Designing a minibinder for a bacterial methyltransferase DNA-binding domain

A surface that mixes exposed hydrophobic side chains with arginines and histidines asks two things of a binder: cover the greasy groups, and leave the polar ones with water or a suitable partner. Such was the site on this target, a bacterial methylated-DNA-[protein]-cysteine S-methyltransferase DNA binding domain-containing protein.

Target sequence: MPYDPERHGPRRIVGPDFHARVYAVVVTVPAGQVTTYGDVAAHLGSRQVARHVGFALAALDPGQGTVPWHRVVNSRGQISPRRFDDAPSEQRRRLVDEGVAVAVDGQVERFDSIRHVF

Starting binder sequence: SKKKKEKKERRIIKKSALKGLYEFQGDLIEAIADYEEAIKNGEEGWTSEELAELKKKLLKRVKRAIKRVKKLP

Backbone model:
Amino acid sequence: MPYDPERHGPRRIVGPDFHARVYAVVVTVPAGQVTTYGDVAAHLGSRQVARHVGFALAALDPGQGTVPWHRVVNSRGQISPRRFDDAPSEQRRRLVDEGVAVAVDGQVERFDSIRHVF
Amino acid sequence: SKKKKEKKERRIIKKSALKGLYEFQGDLIEAIADYEEAIKNGEEGWTSEELAELKKKLLKRVKRAIKRVKKLP
Repeated sequence: MPYDPERHGPRRIVGPDFHARVYAVVVTVPAGQVTTYGDVAAHLGSRQVARHVGFALAALDPGQGTVPWHRVVNSRGQISPRRFDDAPSEQRRRLVDEGVAVAVDGQVERFDSIRHVF
Repeated sequence: SKKKKEKKERRIIKKSALKGLYEFQGDLIEAIADYEEAIKNGEEGWTSEELAELKKKLLKRVKRAIKRVKKLP
């Protein structure tokens, strides 16, 4: 498929350099706040690469504990597990430990008020 | 009762988790396809072998996670 900025964003995403940039952005989100795959992607250049942000977070090894992947949720403010190590409840547990309330259906409560501004 | 409420809540959490995992599986497949195309076009990044290993690892993990969540009470 030829490069298409509407599908691939303002420049084609290739490999680990983009992943390192995703991790660098996500580490800036403080405990008690959340961000979205789209907001991280927009900060890096285009919301259209939000799925590549999700891929980067999934590619973290289970022992890489410095990147707060659990603070990244979908555009509706719902938990959306991109880590597979202990079931989807691990994201919920980490958020609750940071004082972020998560409804039974996965909705982050007060999402608009705790959504991080980059 | 407390037990009945807890069972209902576990079922909601499980259903929401499965929905999220299936959505992610689709997103993962699409992201991998984009990276595979980039490599074919000579763009810098992973080698074909590195991406193939990562693809196998992540697809296996998401399938295992879906299986595990389906088995939850």

All structures and binding effects described here were computed, and would need to be confirmed by experiment.

The 73-residue binder had two helices joined by a loop. Its first helix ran from the target's Val104 past Phe84 and Phe55, and its second returned alongside both phenylalanines. Each variant was made from the best design so far, called the parent.

In the R68T variant, the binder's predicted hold on the target was about the same. Arg68, on the second helix, had hydrogen-bonded to the backbone of target Phe84, whereas threonine made no lasting contact. That bond appeared dispensable, perhaps because water could replace it. The starting design remained the parent.

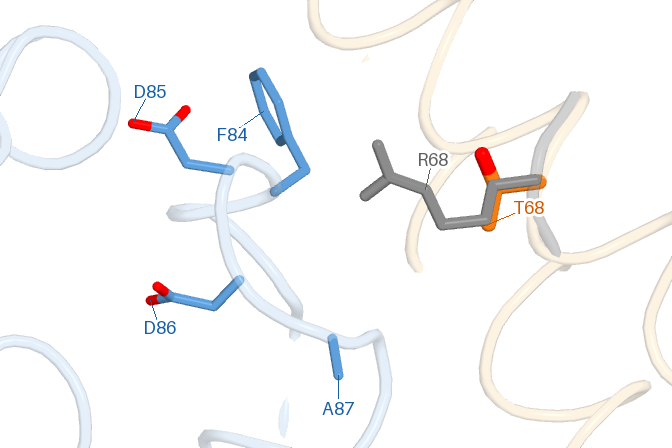
R68T near target Phe84 and Asp85, with the old side chain gray, the new one orange and target residues blue. In every panel, a dashed line is a polar contact in that particular model; the text goes by what most predictions agree on, which may be fewer bonds.

Set against the parent, the variant carrying S16V, E30D and D34E showed superior predicted binding. On the first helix, Val16 rested against target Asp105, where serine had hydrogen-bonded to the backbone. The shorter Asp30 gave up a salt bridge to target Arg51, while the longer Glu34 took one up, leaving target His52 to reach Met1 and hydrogen-bond with His8. The arginine may have been better served from this new position, but no mutation could be credited alone. All three were carried forward.

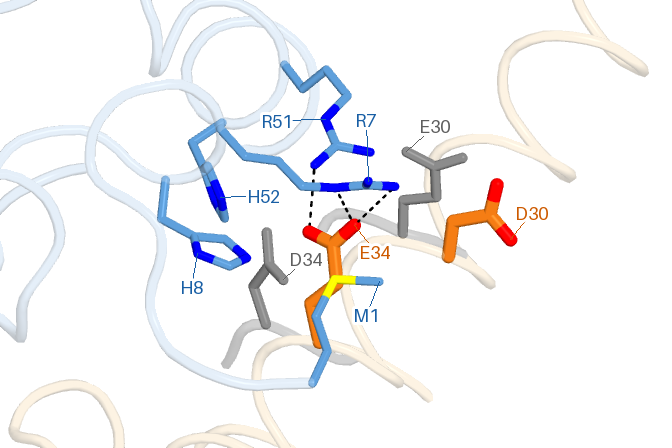
D34E and E30D beside target Met1, His8, Arg51 and His52.

Against the target, K55Q made for a better binder in the prediction. Lys55, on the binder's second helix, had lacked a stable partner, while glutamine lay against target Phe55. Binder Arg61 also gained a salt bridge to target Asp85. A neutral amide plausibly suited the edge of an aromatic patch better than lysine, whose charge is costly to strip of water. This variant became the parent.

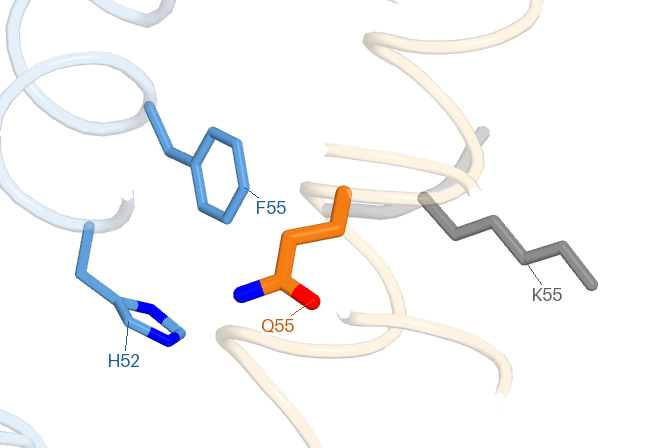
K55Q beside target His52 and Phe55.

What F24L, L28I and E34H together produced was far weaker predicted binding, with no reliable placement on the target. In the parent, Phe24 had touched target Gly54, Phe55, Ala58, Arg82 and Phe84, Leu28 had met target Phe55, and Glu34 had paired with target Arg51. Leucine probably could not fill the ring's space, isoleucine branched closer to the backbone, and histidine removed the negative charge. Any of these could have contributed, and none was kept.

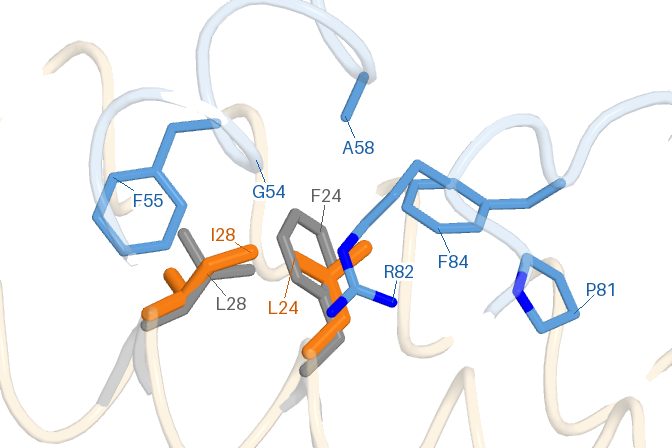
F24L and L28I laid onto the parent's pose, near target Phe55, Ala58, Arg82 and Phe84.

In the variant with I12L, E49P and K57I, the computed hold was much weaker. The binder sat differently, and Leu12 lacked the contact that Ile12 had made with target Val104. Binder positions 49 and 57 had no steady contacts before or after, so contacts said little about their part. Proline may have disturbed the second helix, or leucine may have fitted poorly. The parent stayed.

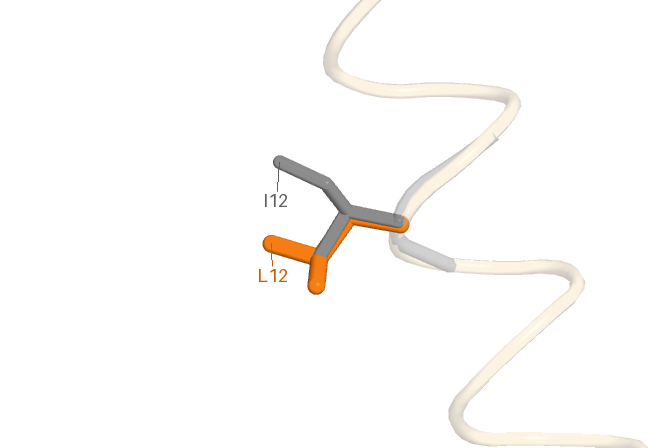
I12L with the old binder laid onto the new pose, and no target residue near enough to draw.

When L58F was compared with the parent, its modelled binding was essentially indistinguishable. The binder's Leu58 had touched target Phe55 and Ala58, while phenylalanine reached target Ala58, Ala59 and Phe84. Binder Leu21 meanwhile lost its own contact with Phe84. The larger ring seemed to redistribute packing without improving it, and was not adopted.

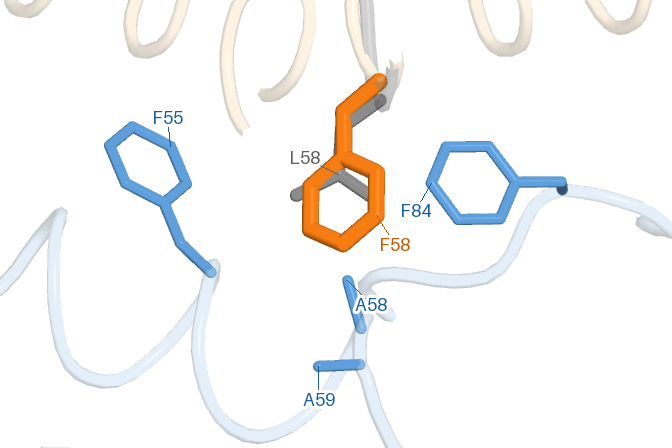
L58F among target Phe55, Ala58, Ala59 and Phe84.

L28V with R68K made for a worse predicted binder. Val28 still reached target Phe55, but Lys68 only grazed target Asp85 in place of arginine's backbone hydrogen bond, and binder Leu21 and Phe24 both came away from target Phe84. Because R68T had lost that hydrogen bond harmlessly, suspicion fell more on valine, which is shorter than leucine and less suited to a helix. Neither mutation was tested alone, and both were dropped.

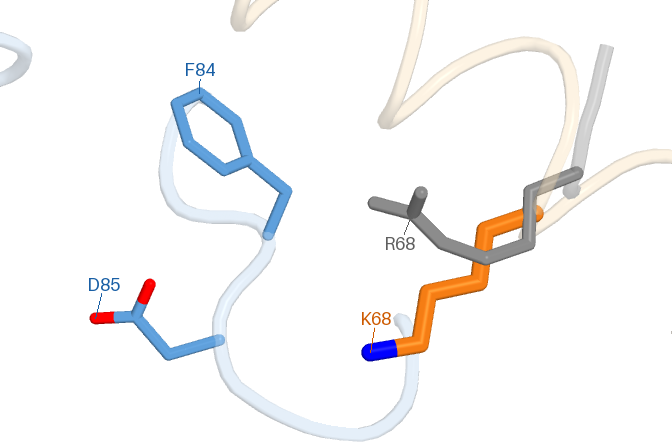
R68K beside target Phe84 and Asp85.

L21K and L54F produced much weaker computed binding, and no trustworthy pose emerged. In the parent, Leu21 had covered target Phe84, and Leu54 had lain against target His19 and Ala59. Lysine would have brought a charge to a hydrophobic contact, while phenylalanine may have crowded its neighbours. The two effects could not be separated, and the parent was retained.

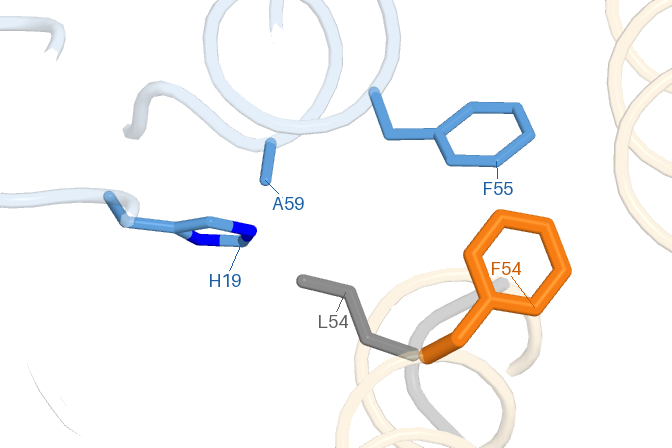
L54F near target His19, Phe55 and Ala59.

With I12W, the binder's predicted hold was far weaker. Ile12 had nestled against target Val104, but with tryptophan there the binder could not be placed with confidence. This single mutation showed how sensitive the position was, probably because the bulky indole could not fit where a compact side chain had. Isoleucine stayed.

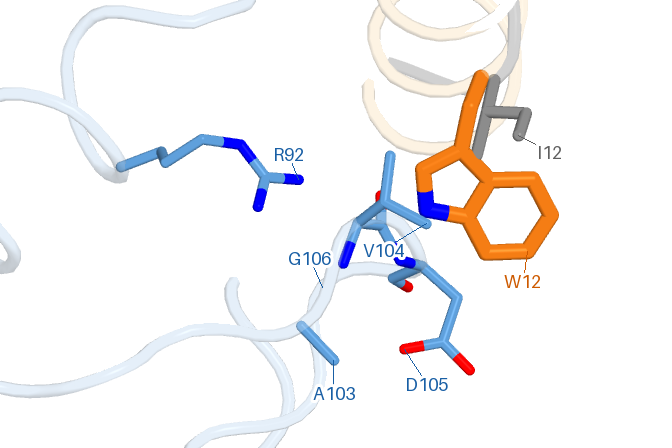
I12W laid onto the parent's pose, near target Arg92, Val104 and Asp105.

Set against the parent, the W46F and L54I variant was predicted to bind better. Trp46, in the binder's loop, had by now only brushed target His8 and Val14. Phe46 packed among target Met1, His8, Val14, Val49 and His52, and its backbone hydrogen-bonded to that of Met1. Binder Ile54 kept leucine's contact with target His19 but lost Ala59. A closer fit of the smaller ring seemed the likelier explanation, although it was never isolated. Both mutations entered the parent.

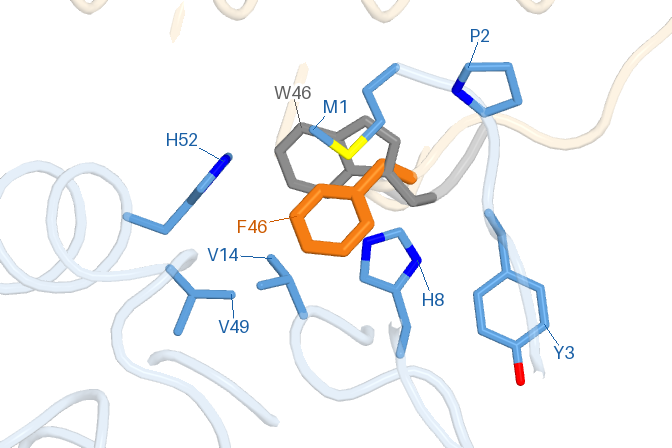
W46F among target Met1, His8, Val14, Val49 and His52.

E9A made for a far worse binder in the prediction, with no dependable pose. Binder Glu9 had leaned on target Val104, a reminder that a charged residue can also pack through its methylene groups. Alanine may have been too short, or the lost negative charge may have mattered in this lysine-rich and arginine-rich stretch of the binder. The lone contact hardly explained so large a drop. The mutation was discarded.

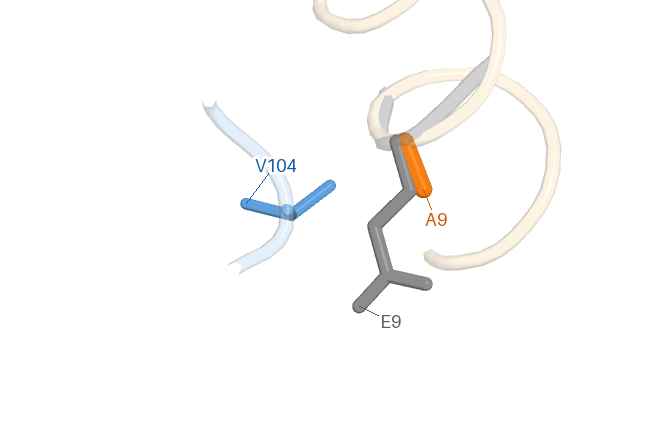
E9A laid onto the parent's pose, beside target Val104.

What F24K and A38G produced was much weaker modelled binding. The binder took a different pose in which neither new residue held a contact. Its Phe24 had spanned target Phe55 and Phe84, and its Ala38 had touched target Pro2. Lysine was presumably a poor match for an aromatic patch bordered by target Arg82, and glycine may also have loosened the first helix. The parent stood.

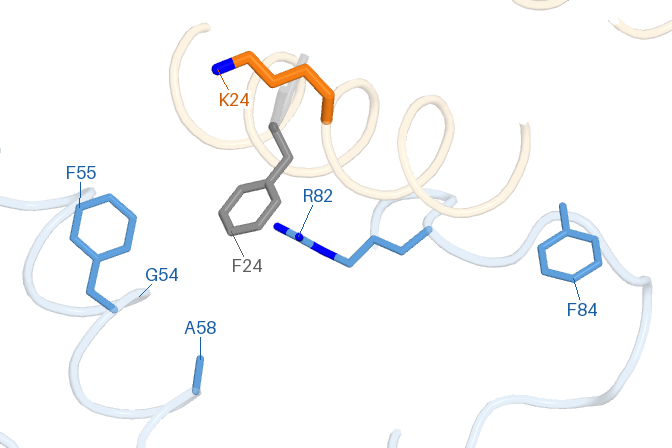
F24K near target Gly54, Phe55, Ala58, Arg82 and Phe84.

In the variant combining L21W, A31I and Y35R, the expected hold was far weaker. Trp21 kept target Phe84 and exchanged Pro81 for Arg82 and a hydrogen bond to the Arg83 backbone. Ile31 added target Tyr3, His8 and His52 to alanine's contact with Phe55, while Arg35, like the tyrosine before it, scarcely met the target. However, the binder shifted, and its Glu9 and Ile12 left target Val104. Added bulk may have levered that end of the helix away despite the local gains. None was kept.

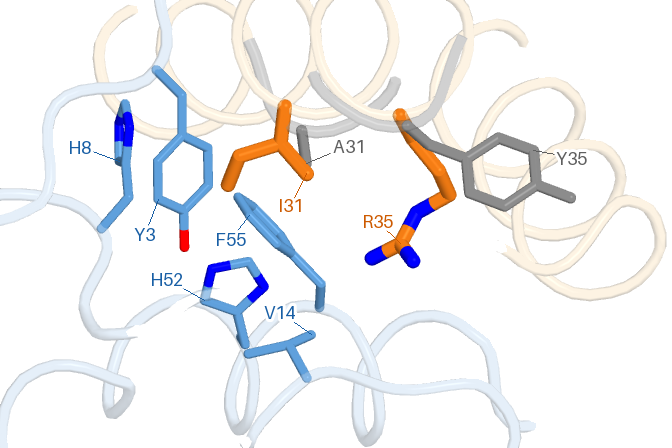
A31I and Y35R with the old binder laid onto the new pose, near target Tyr3, His8, Val14, His52 and Phe55.

Compared with the parent, I12N plus R68K gave greatly inferior predicted binding. The pose shifted, Asn12 lost isoleucine's packing against target Val104 and Asp105, and binder Val16 also left Asp105. Lys68 no longer bonded to the backbone of target Phe84. Given the earlier tolerance of R68T, the polar residue at position 12 was the stronger suspect, though lysine could not be cleared. The parent was unchanged.

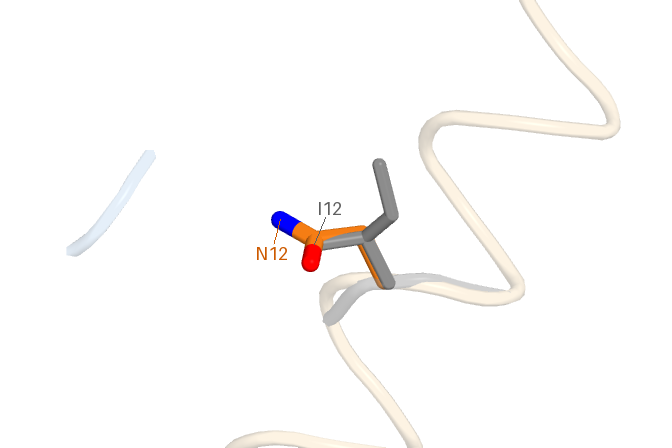
I12N with the old binder laid onto the new pose, and no target residue within drawing range.

E9H, E44Y and A65W made for a much worse computed binder. His9 lost the contact with target Val104. In the loop, Tyr44 still lay against target Arg12, but lacked glutamate's salt bridge to it and the backbone hydrogen bond to target Tyr3. Binder Phe46 also lost target His8 and Val49, while Trp65 touched target Phe84 as alanine had. Removing two acids facing an arginine-rich target plausibly hurt, and the result agreed with E9A, but the blame could not be apportioned. All three were dropped.

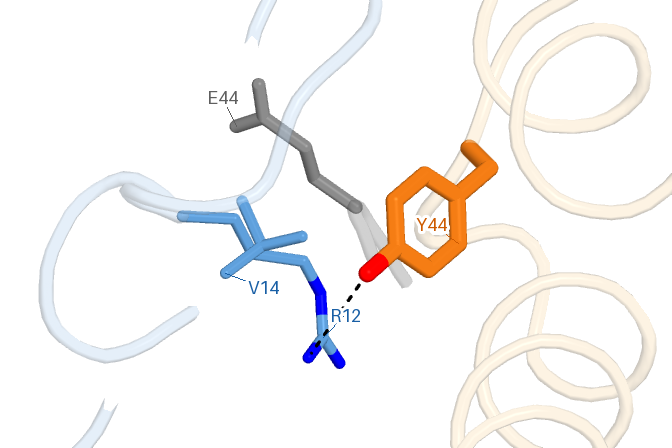
E44Y with the old binder laid onto the new pose, beside target Arg12 and Val14.

R61V with R68W produced far weaker predicted binding and no convincing placement. Binder Arg61 had lain against target Phe84 and formed a salt bridge with Asp85, despite the nearby positive charge of target Arg83. Valine offered neither that reach nor that charge. Tryptophan at 68 replaced the arginine bonded to the Phe84 backbone, and its bulk may have caused trouble that threonine had not. Neither was carried forward.

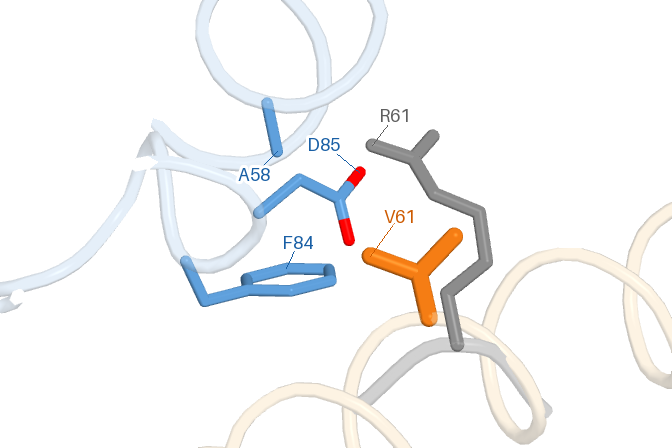
R61V laid onto the parent's pose, near target Ala58, Phe84 and Asp85.

The best design therefore carried S16V, E30D, D34E, K55Q, W46F and L54I. It was predicted to bind far better than the starting design, with a confidently modelled interface.

Final binder sequence: SKKKKEKKERRIIKKVALKGLYEFQGDLIDAIAEYEEAIKNGEEGFTSEELAEIQKKLLKRVKRAIKRVKKLP

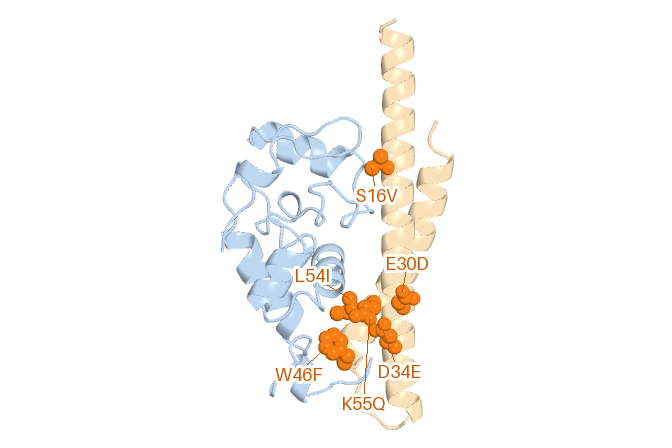
The final complex, with the target pale blue, the binder pale orange and side chains that differ from the start as orange spheres.

The predictions favored a hydrophobic centre over the target's Phe55 and Phe84, built from the binder's aromatic Phe24, leucines at 21, 28 and 58, and small alanines at 31 and 65. Position 58 also accepted phenylalanine, and neutral glutamine was preferred to lysine at 55. At one end, the binder's Glu9 and compact Ile12 met target Val104, and a single mutation at either was enough to undo the predicted pose. At the other, Phe46 fitted among target His8, Val14 and His52, in a design that also had Ile54. Around the rim, the favored binder paired Glu34 with target Arg51, Glu44 with target Arg12 and Arg61 with target Asp85, while the hydrogen bond from its Arg68 seemed optional.

The clearest things to avoid were tryptophan at binder position 12 and alanine at 9. Less certainly, since these mutations came in groups, the predictions disfavored putting lysine in the hydrophobic centre, shrinking side chains at 24 or 28, removing the rim's salt bridges without replacement, and adding bulk that gained local contacts at the expense of distant ones.